Student: The target is a carrier domain-containing protein from Mycobacteriales.

Target sequence: MNPAEFHELVVDETSLAIAVDDLKTPLDELPGWDSVYMLKLITAIEQRTGKPVSVSALLDARSLDDVRQAVAA

Starting nanobody: QVQLVESGGGLVQPGGSLRLSCAASGFTFSNALMTWVRQAPGKGPEWIAVINDSGGENRTDSTKGRFTISRDNAKNTLYLQMTSLKPEDTALYYCAKFRRRSEPRGYRGPGTQVTVSS

The two are predicted to dock like this:
């Protein structure tokens, strides 16, 4: 899933007012980010891609872009 | 130092129930995003459930509503209630925490074995 597609998924699931560039913002510094959104994103990614998300990559994620890449094959 | 210690595993018959516990220390548990993961022999890790600091949760389809994640912040403990256990649920179950702030990585416990056998 490319950055533009992932950004759309994030906005659809969370309604956050973020730009594509915010995908690289550390989660600790991302305005409006709540850990509940991680729950929604995991489900949406698996449904959209049909692929599981790497457990270790998600646990270590620093940004939404790290979450996007946890699916990359 | 972060520590996660699981307990409550064991041998159980098909159709049975178990409650797993994960005792946490060395971090502010009430703020943490927590998860249960299982790994069966010869398989990759399988994501079971996630629970946030507000008690919001999500489960994977693989449990089909049989497993419930919960937390007790007063006891610094994460739980996994398992019901209607099947032989395919046989695995090492471990809890884990997501990375926060300046932490270098997430952390996981050593796990507790669950064996479902007739």
């Amino acid at each position: 899933m490319n950055p533009a597609e992932f950004h759309e998924l994030v906005v659809d699931e969370t309604s956050l007012a973020i730009a594509v560039d915010d995908l690289k913002t550390p989660l600790d510094e991302l305005p409006g980010w709540d850990s509940v959104y991680m729950l929604k994103l995991i489900t949406a990614i698996e449904q959209r891609t049909g692929k599981p998300v790497s457990v270790s990559a998600l646990l270590d994620a620093r940004s939404l872009d790290d979450v996007r890449q946890a699916v990359a094959a | 130092q972060v520590q996660l210690v699981e307990s409550g595993g064991g041998l159980v018959q098909p159709g049975g129930s178990l409650r797993l516990s994960c005792a946490a220390s060395g971090f502010t548990f009430s703020n943490a995003l927590m998860t249960w993961v299982r790994q069966a022999p010869g398989k990759g890790p399988e994501w079971i459930a996630v629970i946030n600091d507000s008690g919001g949760e999500n489960r994977t389809d693989s449990t089909k509503g049989r497993f419930t994640i919960s937390r007790d912040n007063a006891k610094n403990t994460l739980y996994l209630q398992m019901t209607s256990l099947k032989p395919e649920d046989t695995a090492l179950y471990y809890c884990a925490k997501f990375r926060r702030r300046s932490e270098p990585r997430g952390y996981r416990g050593p796990g507790t074995q669950v064996t479902v056998s007739s």

Every structure and binding outcome here is a computed prediction, not a measurement.

The first candidate carries N52S and N58A in CDR2, numbering each chain sequentially. Binder Asn52 rests against target Val36, while Asn58 touches target Leu39 and hydrogen-bonds to Thr43. What happens?

Tutor: Predicted binding is essentially unchanged, so the start remains the incumbent. Ser52 only grazes target Asp34 and Ser35, and Ala58 keeps the Leu39 contact without the hydrogen bond. That bond may contribute little.

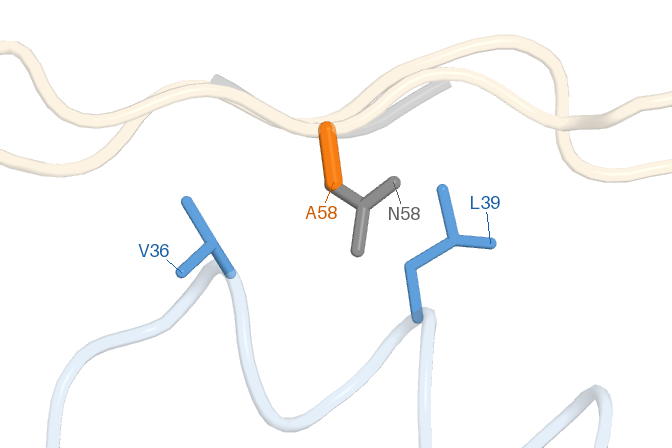
N58A is shown near target Val36 and Leu39, with the old side chain gray, the new one orange and target residues blue. Throughout, dashed lines are the polar contacts of just the one model drawn; the text goes by what most predictions agree on, which may be fewer bonds.

Student: What about F98E and R99N in CDR3? Phe98 lies against target Leu58 and Leu59. Arg99 contacts target Asp60 and Arg62 and shares a backbone hydrogen bond with Leu59.

Tutor: Predicted binding is greatly reduced, and no reliable bound structure emerges. Placing a charged glutamate against two leucines is probably costly, though either mutation could be responsible.

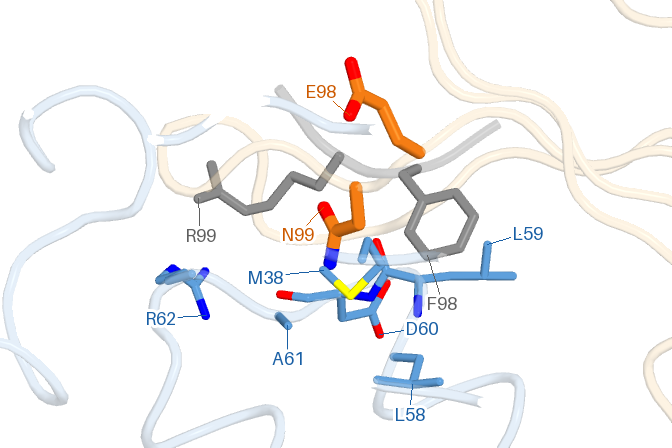
F98E and R99N appear with target Met38, Leu58, Leu59, Asp60 and Arg62.

Student: Suppose A96Y is paired with R99E. Ala96 touches target Leu59, and Arg99 sits by both target Asp60 and the similarly positive Arg62.

Tutor: This is expected to be a much weaker binder, and its placement is uncertain. Glutamate might suit Arg62 but repel Asp60, while tyrosine may be too bulky for the alanine's space.

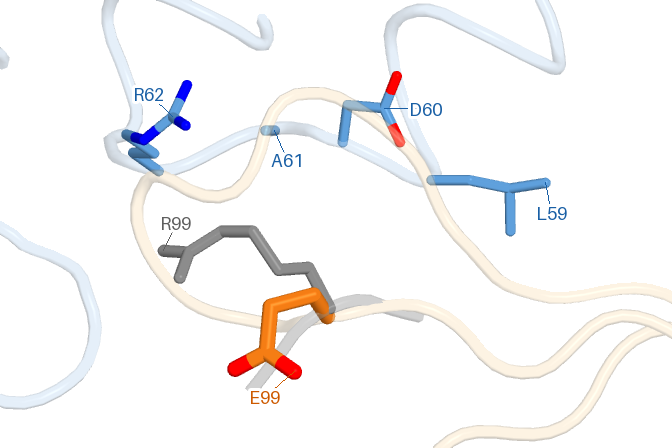
R99E is drawn beside target Leu59, Asp60, Ala61 and Arg62.

Student: How do G56A and N58L fare in CDR2? Gly56 brushes target Leu39, and Asn58 contacts target Leu39 and Thr43.

Tutor: The predicted effect is positive, making this the incumbent. Binder Leu58 gives up the Thr43 hydrogen bond but lies across target Val36, Leu39 and Lys40, while Ala56 just reaches Val36. Leucine plausibly suits this patch because valine, leucine and the stem of lysine all offer nonpolar surface, although Ala56 may contribute too.

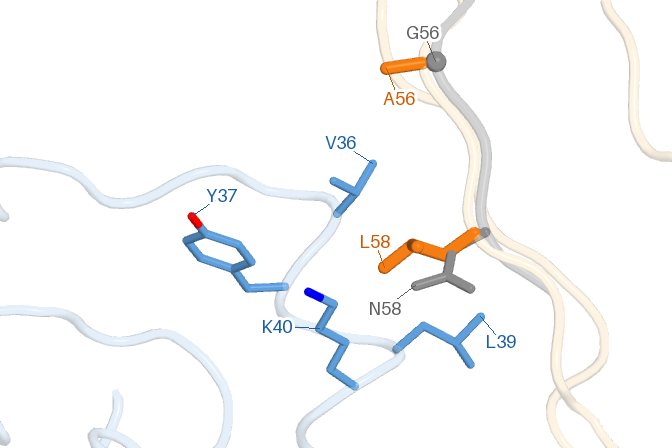
N58L and G56A are shown with target Val36, Tyr37, Leu39 and Lys40.

Student: On that background come V50M and R99N. Val50 in CDR2 meets target Val36 and Leu39, and Arg99 still lies along target Leu59, Asp60 and Arg62.

Tutor: The pair is predicted to weaken binding sharply. There is no trustworthy complex to inspect, but methionine might crowd the interface, or the shorter asparagine might lose arginine's packing.

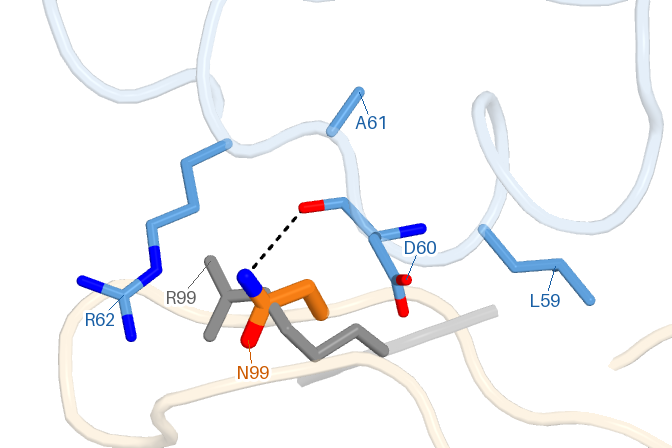
R99N appears next to target Leu59, Asp60, Ala61 and Arg62.

Student: And L58M with G106L? Binder Leu58 covers target Val36, Leu39 and Lys40, and the backbone of Gly106 in CDR3 hydrogen-bonds to target Asp60.

Tutor: Predicted binding is far weaker, with no dependable arrangement of the two chains. Glycine allows close approaches and backbone shapes that leucine disfavors, so the loop may be disturbed. The methionine's share is unknown.

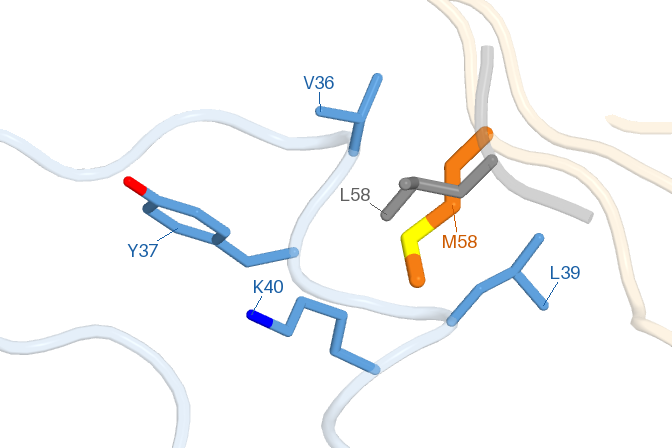
L58M is drawn with target Val36, Tyr37, Leu39 and Lys40.

Student: Another candidate combines L58Y and K97W. Binder Leu58 occupies that same patch, while Lys97 in CDR3 scarcely reaches target Leu59.

Tutor: The predicted effect is strongly negative, and the contacts cannot be assigned with confidence. Both mutations add large aromatic rings, and either might be hard to accommodate.

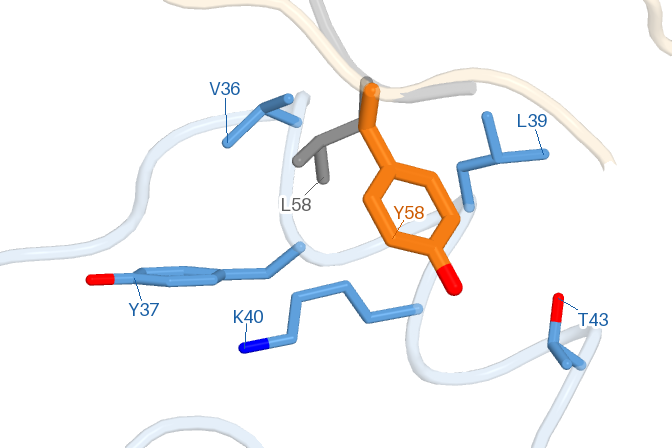
L58Y is shown among target Val36, Tyr37, Leu39, Lys40 and Thr43.

Student: What follows from L33A, V50T, L58V and R105K together? Leu33 in CDR1 contacts target Ser35. Binder Val50 and Leu58 share target Val36 and Leu39, with the leucine also reaching Lys40. Arg105 in CDR3 skims target Asp60.

Tutor: Predicted binding is greatly improved, and all four enter the incumbent. Ala33 now only brushes Ser35, Thr50 keeps Val36, Val58 retains the leucine's partners, and Lys105 stays peripheral. Elsewhere, binder Asn52 settles against target Asp34, and binder Phe98 against Ser35. Smaller side chains may let the surfaces fit more closely, but no single mutation can take the credit.

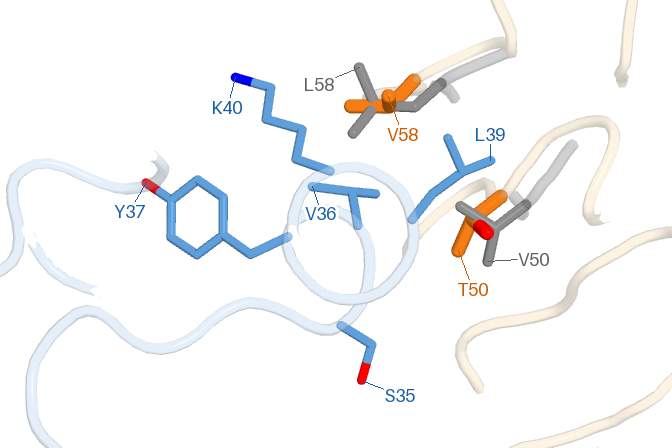
L58V and V50T appear with target Ser35, Val36, Leu39 and Lys40.

Student: Next are R101S and G106S in CDR3. In this incumbent, Arg101 touches target Asp28 and Glu29, with a backbone hydrogen bond to the former and a salt bridge to the latter. Gly106 bonds to target Asp60.

Tutor: Predicted binding is reduced. Both serines keep the backbone bonds and add hydrogen bonds to their respective aspartates. Ser106 also rests on target Leu59, and binder Trp47 gains target Met38. However, the salt bridge is gone, which suggests that extra contacts may not make up for a positive charge beside this acidic pair.

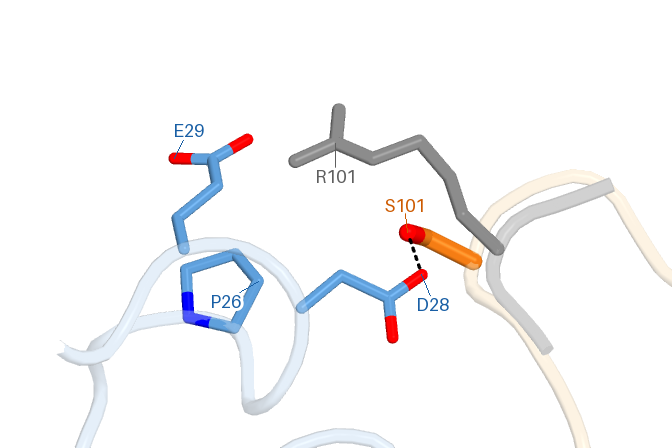
R101S is drawn near target Pro26, Asp28 and Glu29.

Student: What if R101S and G106S come with T50V and N52S? Thr50 touches target Val36, and Asn52 contacts Val36 and hydrogen-bonds to target Asp34.

Tutor: This too is expected to be a weaker binder than the incumbent. Ser101 and Ser106 behave as before. Val50 reaches target Ser35, Val36 and Leu39, but Ser52 loses the Asp34 bond and most of its contact. The missing polar interactions may outweigh the added packing.

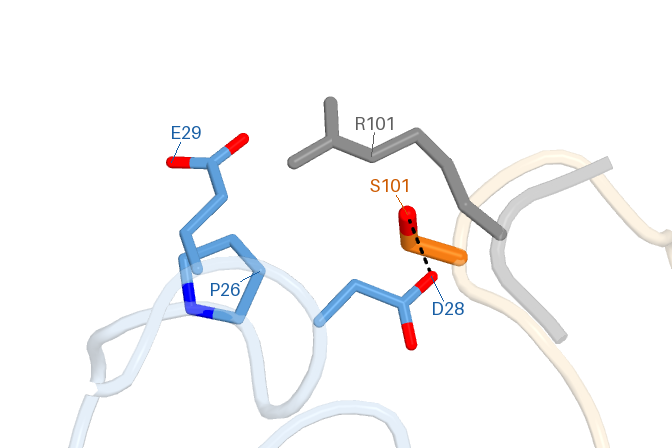
R101S is shown alongside target Pro26, Asp28 and Glu29.

Student: How about R99L and Y107R? Arg99 hydrogen-bonds to the backbones of target Leu59 and Asp60 and lies near Arg62. Tyr107 in CDR3 only grazes Leu59.

Tutor: The predicted effect is negative. Leu99 keeps the Leu59 bond and the packing, and removes the charge repulsion, but loses the Asp60 bond. Arg107 remains marginal. Binder Arg101 and Glu103 gain backbone bonds to target Arg62, while Phe98 leaves target Ser35. Arginine's hydrogen bonding at 99 may be worth the nearby like charge.

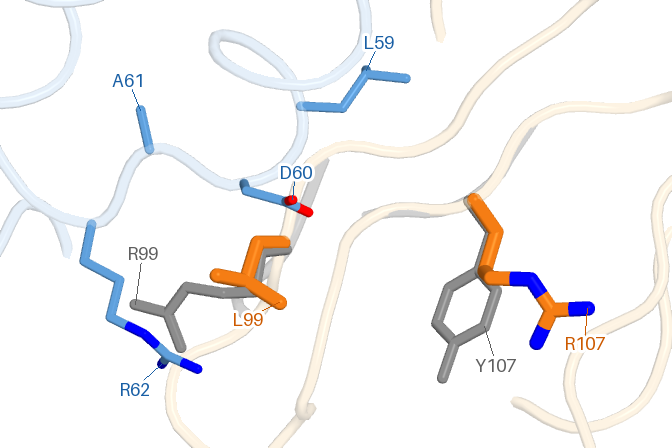
R99L and Y107R appear beside target Leu59, Asp60, Ala61 and Arg62.

Student: Consider T50V and V58L, which restore earlier residues. Thr50 contacts target Val36, and Val58 contacts target Val36, Leu39 and Lys40.

Tutor: Together they are predicted to strengthen binding, and this becomes the incumbent. Val50 still meets Val36, and binder Leu58 meets Val36 and Lys40, but both that leucine and binder Trp47 lose Leu39. The contacts do not explain the gain. Since undoing these two mutations helps, the earlier large gain probably comes from L33A, R105K or both.

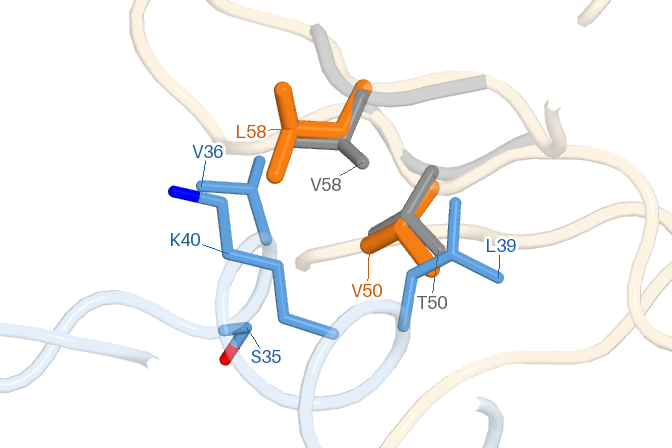
V58L and T50V are drawn with target Ser35, Val36, Leu39 and Lys40.

Student: What do F98E and E103I do? Phe98 now lies against target Met38 and Leu59, while Glu103 in CDR3 lightly touches target Arg62.

Tutor: Predicted binding is much weaker, and no convincing complex forms. Both candidates containing Glu98 behave this way, consistent with a nonpolar site that resists charge, although neither isolates that mutation.

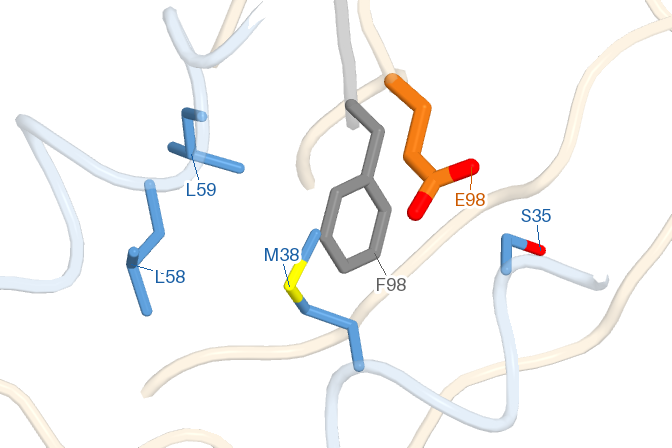
F98E is shown with target Ser35, Met38, Leu58 and Leu59.

Student: Then there are V50Y, R59M, F98Q and Y107M. Val50 touches target Val36, and Phe98 target Met38 and Leu59. Binder Arg59 in CDR2 skims target Leu39, as Tyr107 does target Leu59.

Tutor: The predicted effect is strongly negative. Tyr50 shifts to target Met38 and Leu39. Gln98 keeps Leu59 and hydrogen-bonds to the backbone of target Leu58, but loses Met38. Neither new methionine holds a contact, and binder Trp47, Leu58 and Arg101 each lose packing. Removing the ring at 98 and adding one at 50 may unsettle the wider fit.

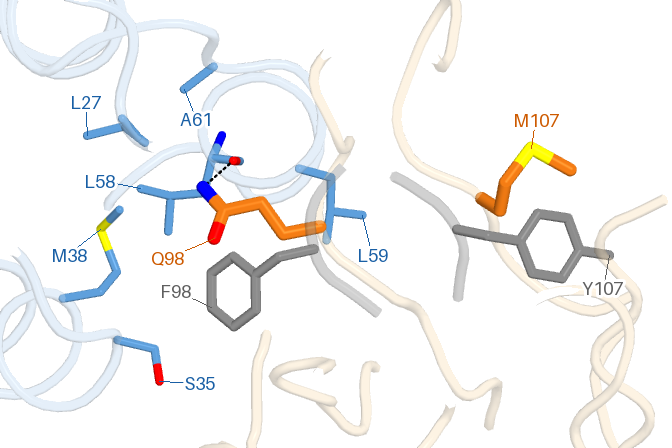
F98Q and Y107M appear with target residues including Met38, Leu58 and Leu59.

Student: And E57V with A96Y? Glu57 in CDR2 hardly reaches target Val36, and Ala96 sits against target Leu59.

Tutor: This candidate is expected to be a far weaker binder. Val57 stays peripheral, Tyr96 touches target Val55 and Leu59, and binder Val37 and Trp47 gain contacts, so contacts alone do not account for the loss. Both Tyr96 candidates fare badly, hinting that there is little room there.

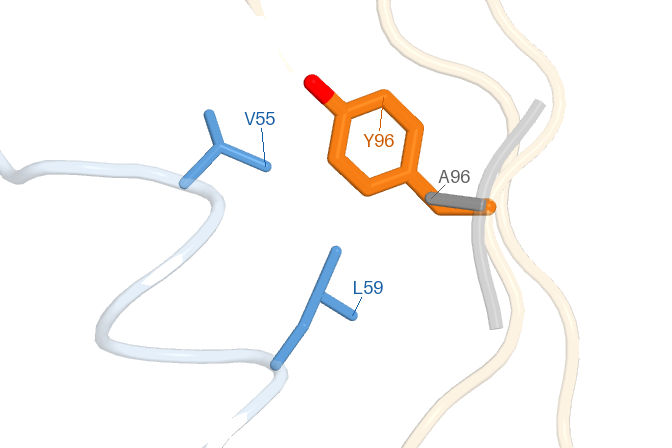
A96Y is drawn beside target Val55 and Leu59.

Student: What happens with V50A and K97A? Val50 rests on target Val36, and Lys97 brushes target Leu59.

Tutor: Predicted binding is reduced. The alanines keep the same partners, so the cause is unclear. Ala50 may bury less surface, or Lys97 may help shape CDR3.

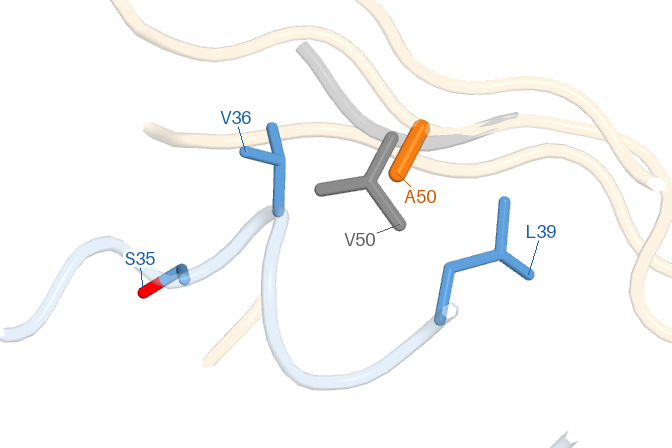
V50A is shown near target Ser35, Val36 and Leu39.

Student: How do V50D, L58Y, E103R and G106L compare? Binder Val50 and Leu58 touch target Val36, and the leucine also touches Lys40. Glu103 grazes target Arg62, and Gly106 bonds to target Asp60.

Tutor: They are predicted to weaken binding greatly, leaving no reliable structure. Aspartate would bring charge to a nonpolar patch, and Tyr58 and Leu106 each occur in another poor candidate, so several causes are plausible.

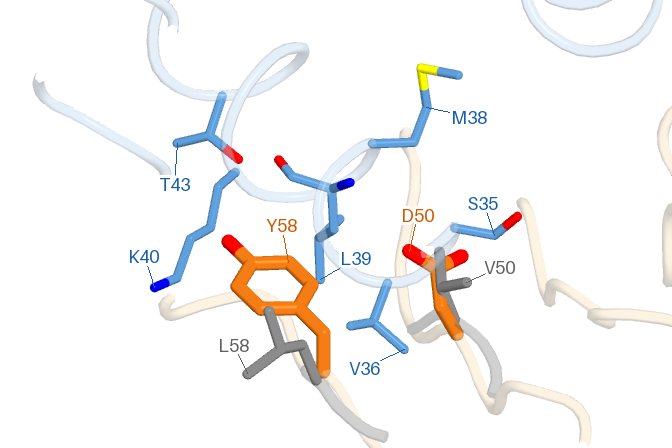
L58Y and V50D appear with target residues including Val36, Met38, Leu39 and Lys40.

Student: Which design is best overall?

Tutor: The incumbent with L33A, G56A, N58L and R105K. It has a confidently modeled interface and is expected to be a much stronger binder than the start.

Final sequence: QVQLVESGGGLVQPGGSLRLSCAASGFTFSNAAMTWVRQAPGKGPEWIAVINDSGAELRTDSTKGRFTISRDNAKNTLYLQMTSLKPEDTALYYCAKFRRRSEPKGYRGPGTQVTVSS

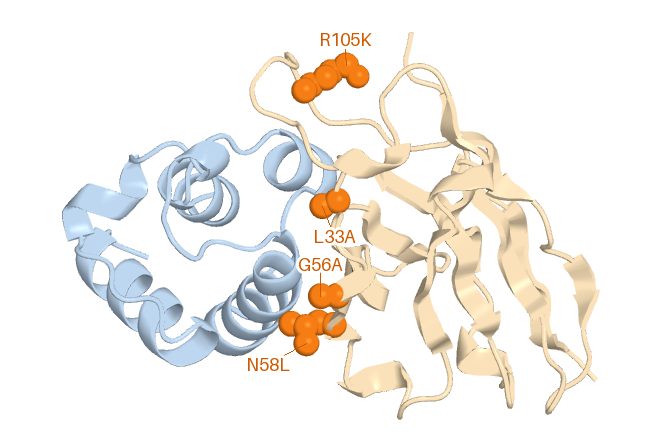
The whole final complex has the target in pale blue and the binder in pale orange, with side chains that differ from the start as orange spheres.

Student: So what does this target want from a binder?

Tutor: The predictions favor a closely fitting nonpolar center. Binder framework residues Pro45 and Trp47, never varied here, cover target Val55, with Trp47 also reaching target Ile42, Leu58 and Leu59. A small Ala96 and an aromatic Phe98 meet target Leu59, and Phe98 adds Met38. Around target Val36, medium aliphatic side chains do best at binder positions 50 and 58, and Ala33 and Lys105 are favored as a pair.

Polar contacts surround that center: binder Asn52 bonds to target Asp34, Arg99 to target Leu59 and Asp60, and the Gly106 backbone to Asp60. Arg101 appears to suit target Asp28 and Glu29, though the final model shows only packing against Asp28.

Because the mutations come in groups, the cautions are inferences. The predictions disfavor polar or charged replacements for Phe98, bulk at 96, large or charged residues at 50, tyrosine at 58, and replacing Arg99, Arg101 or Gly106, even when the change adds contacts.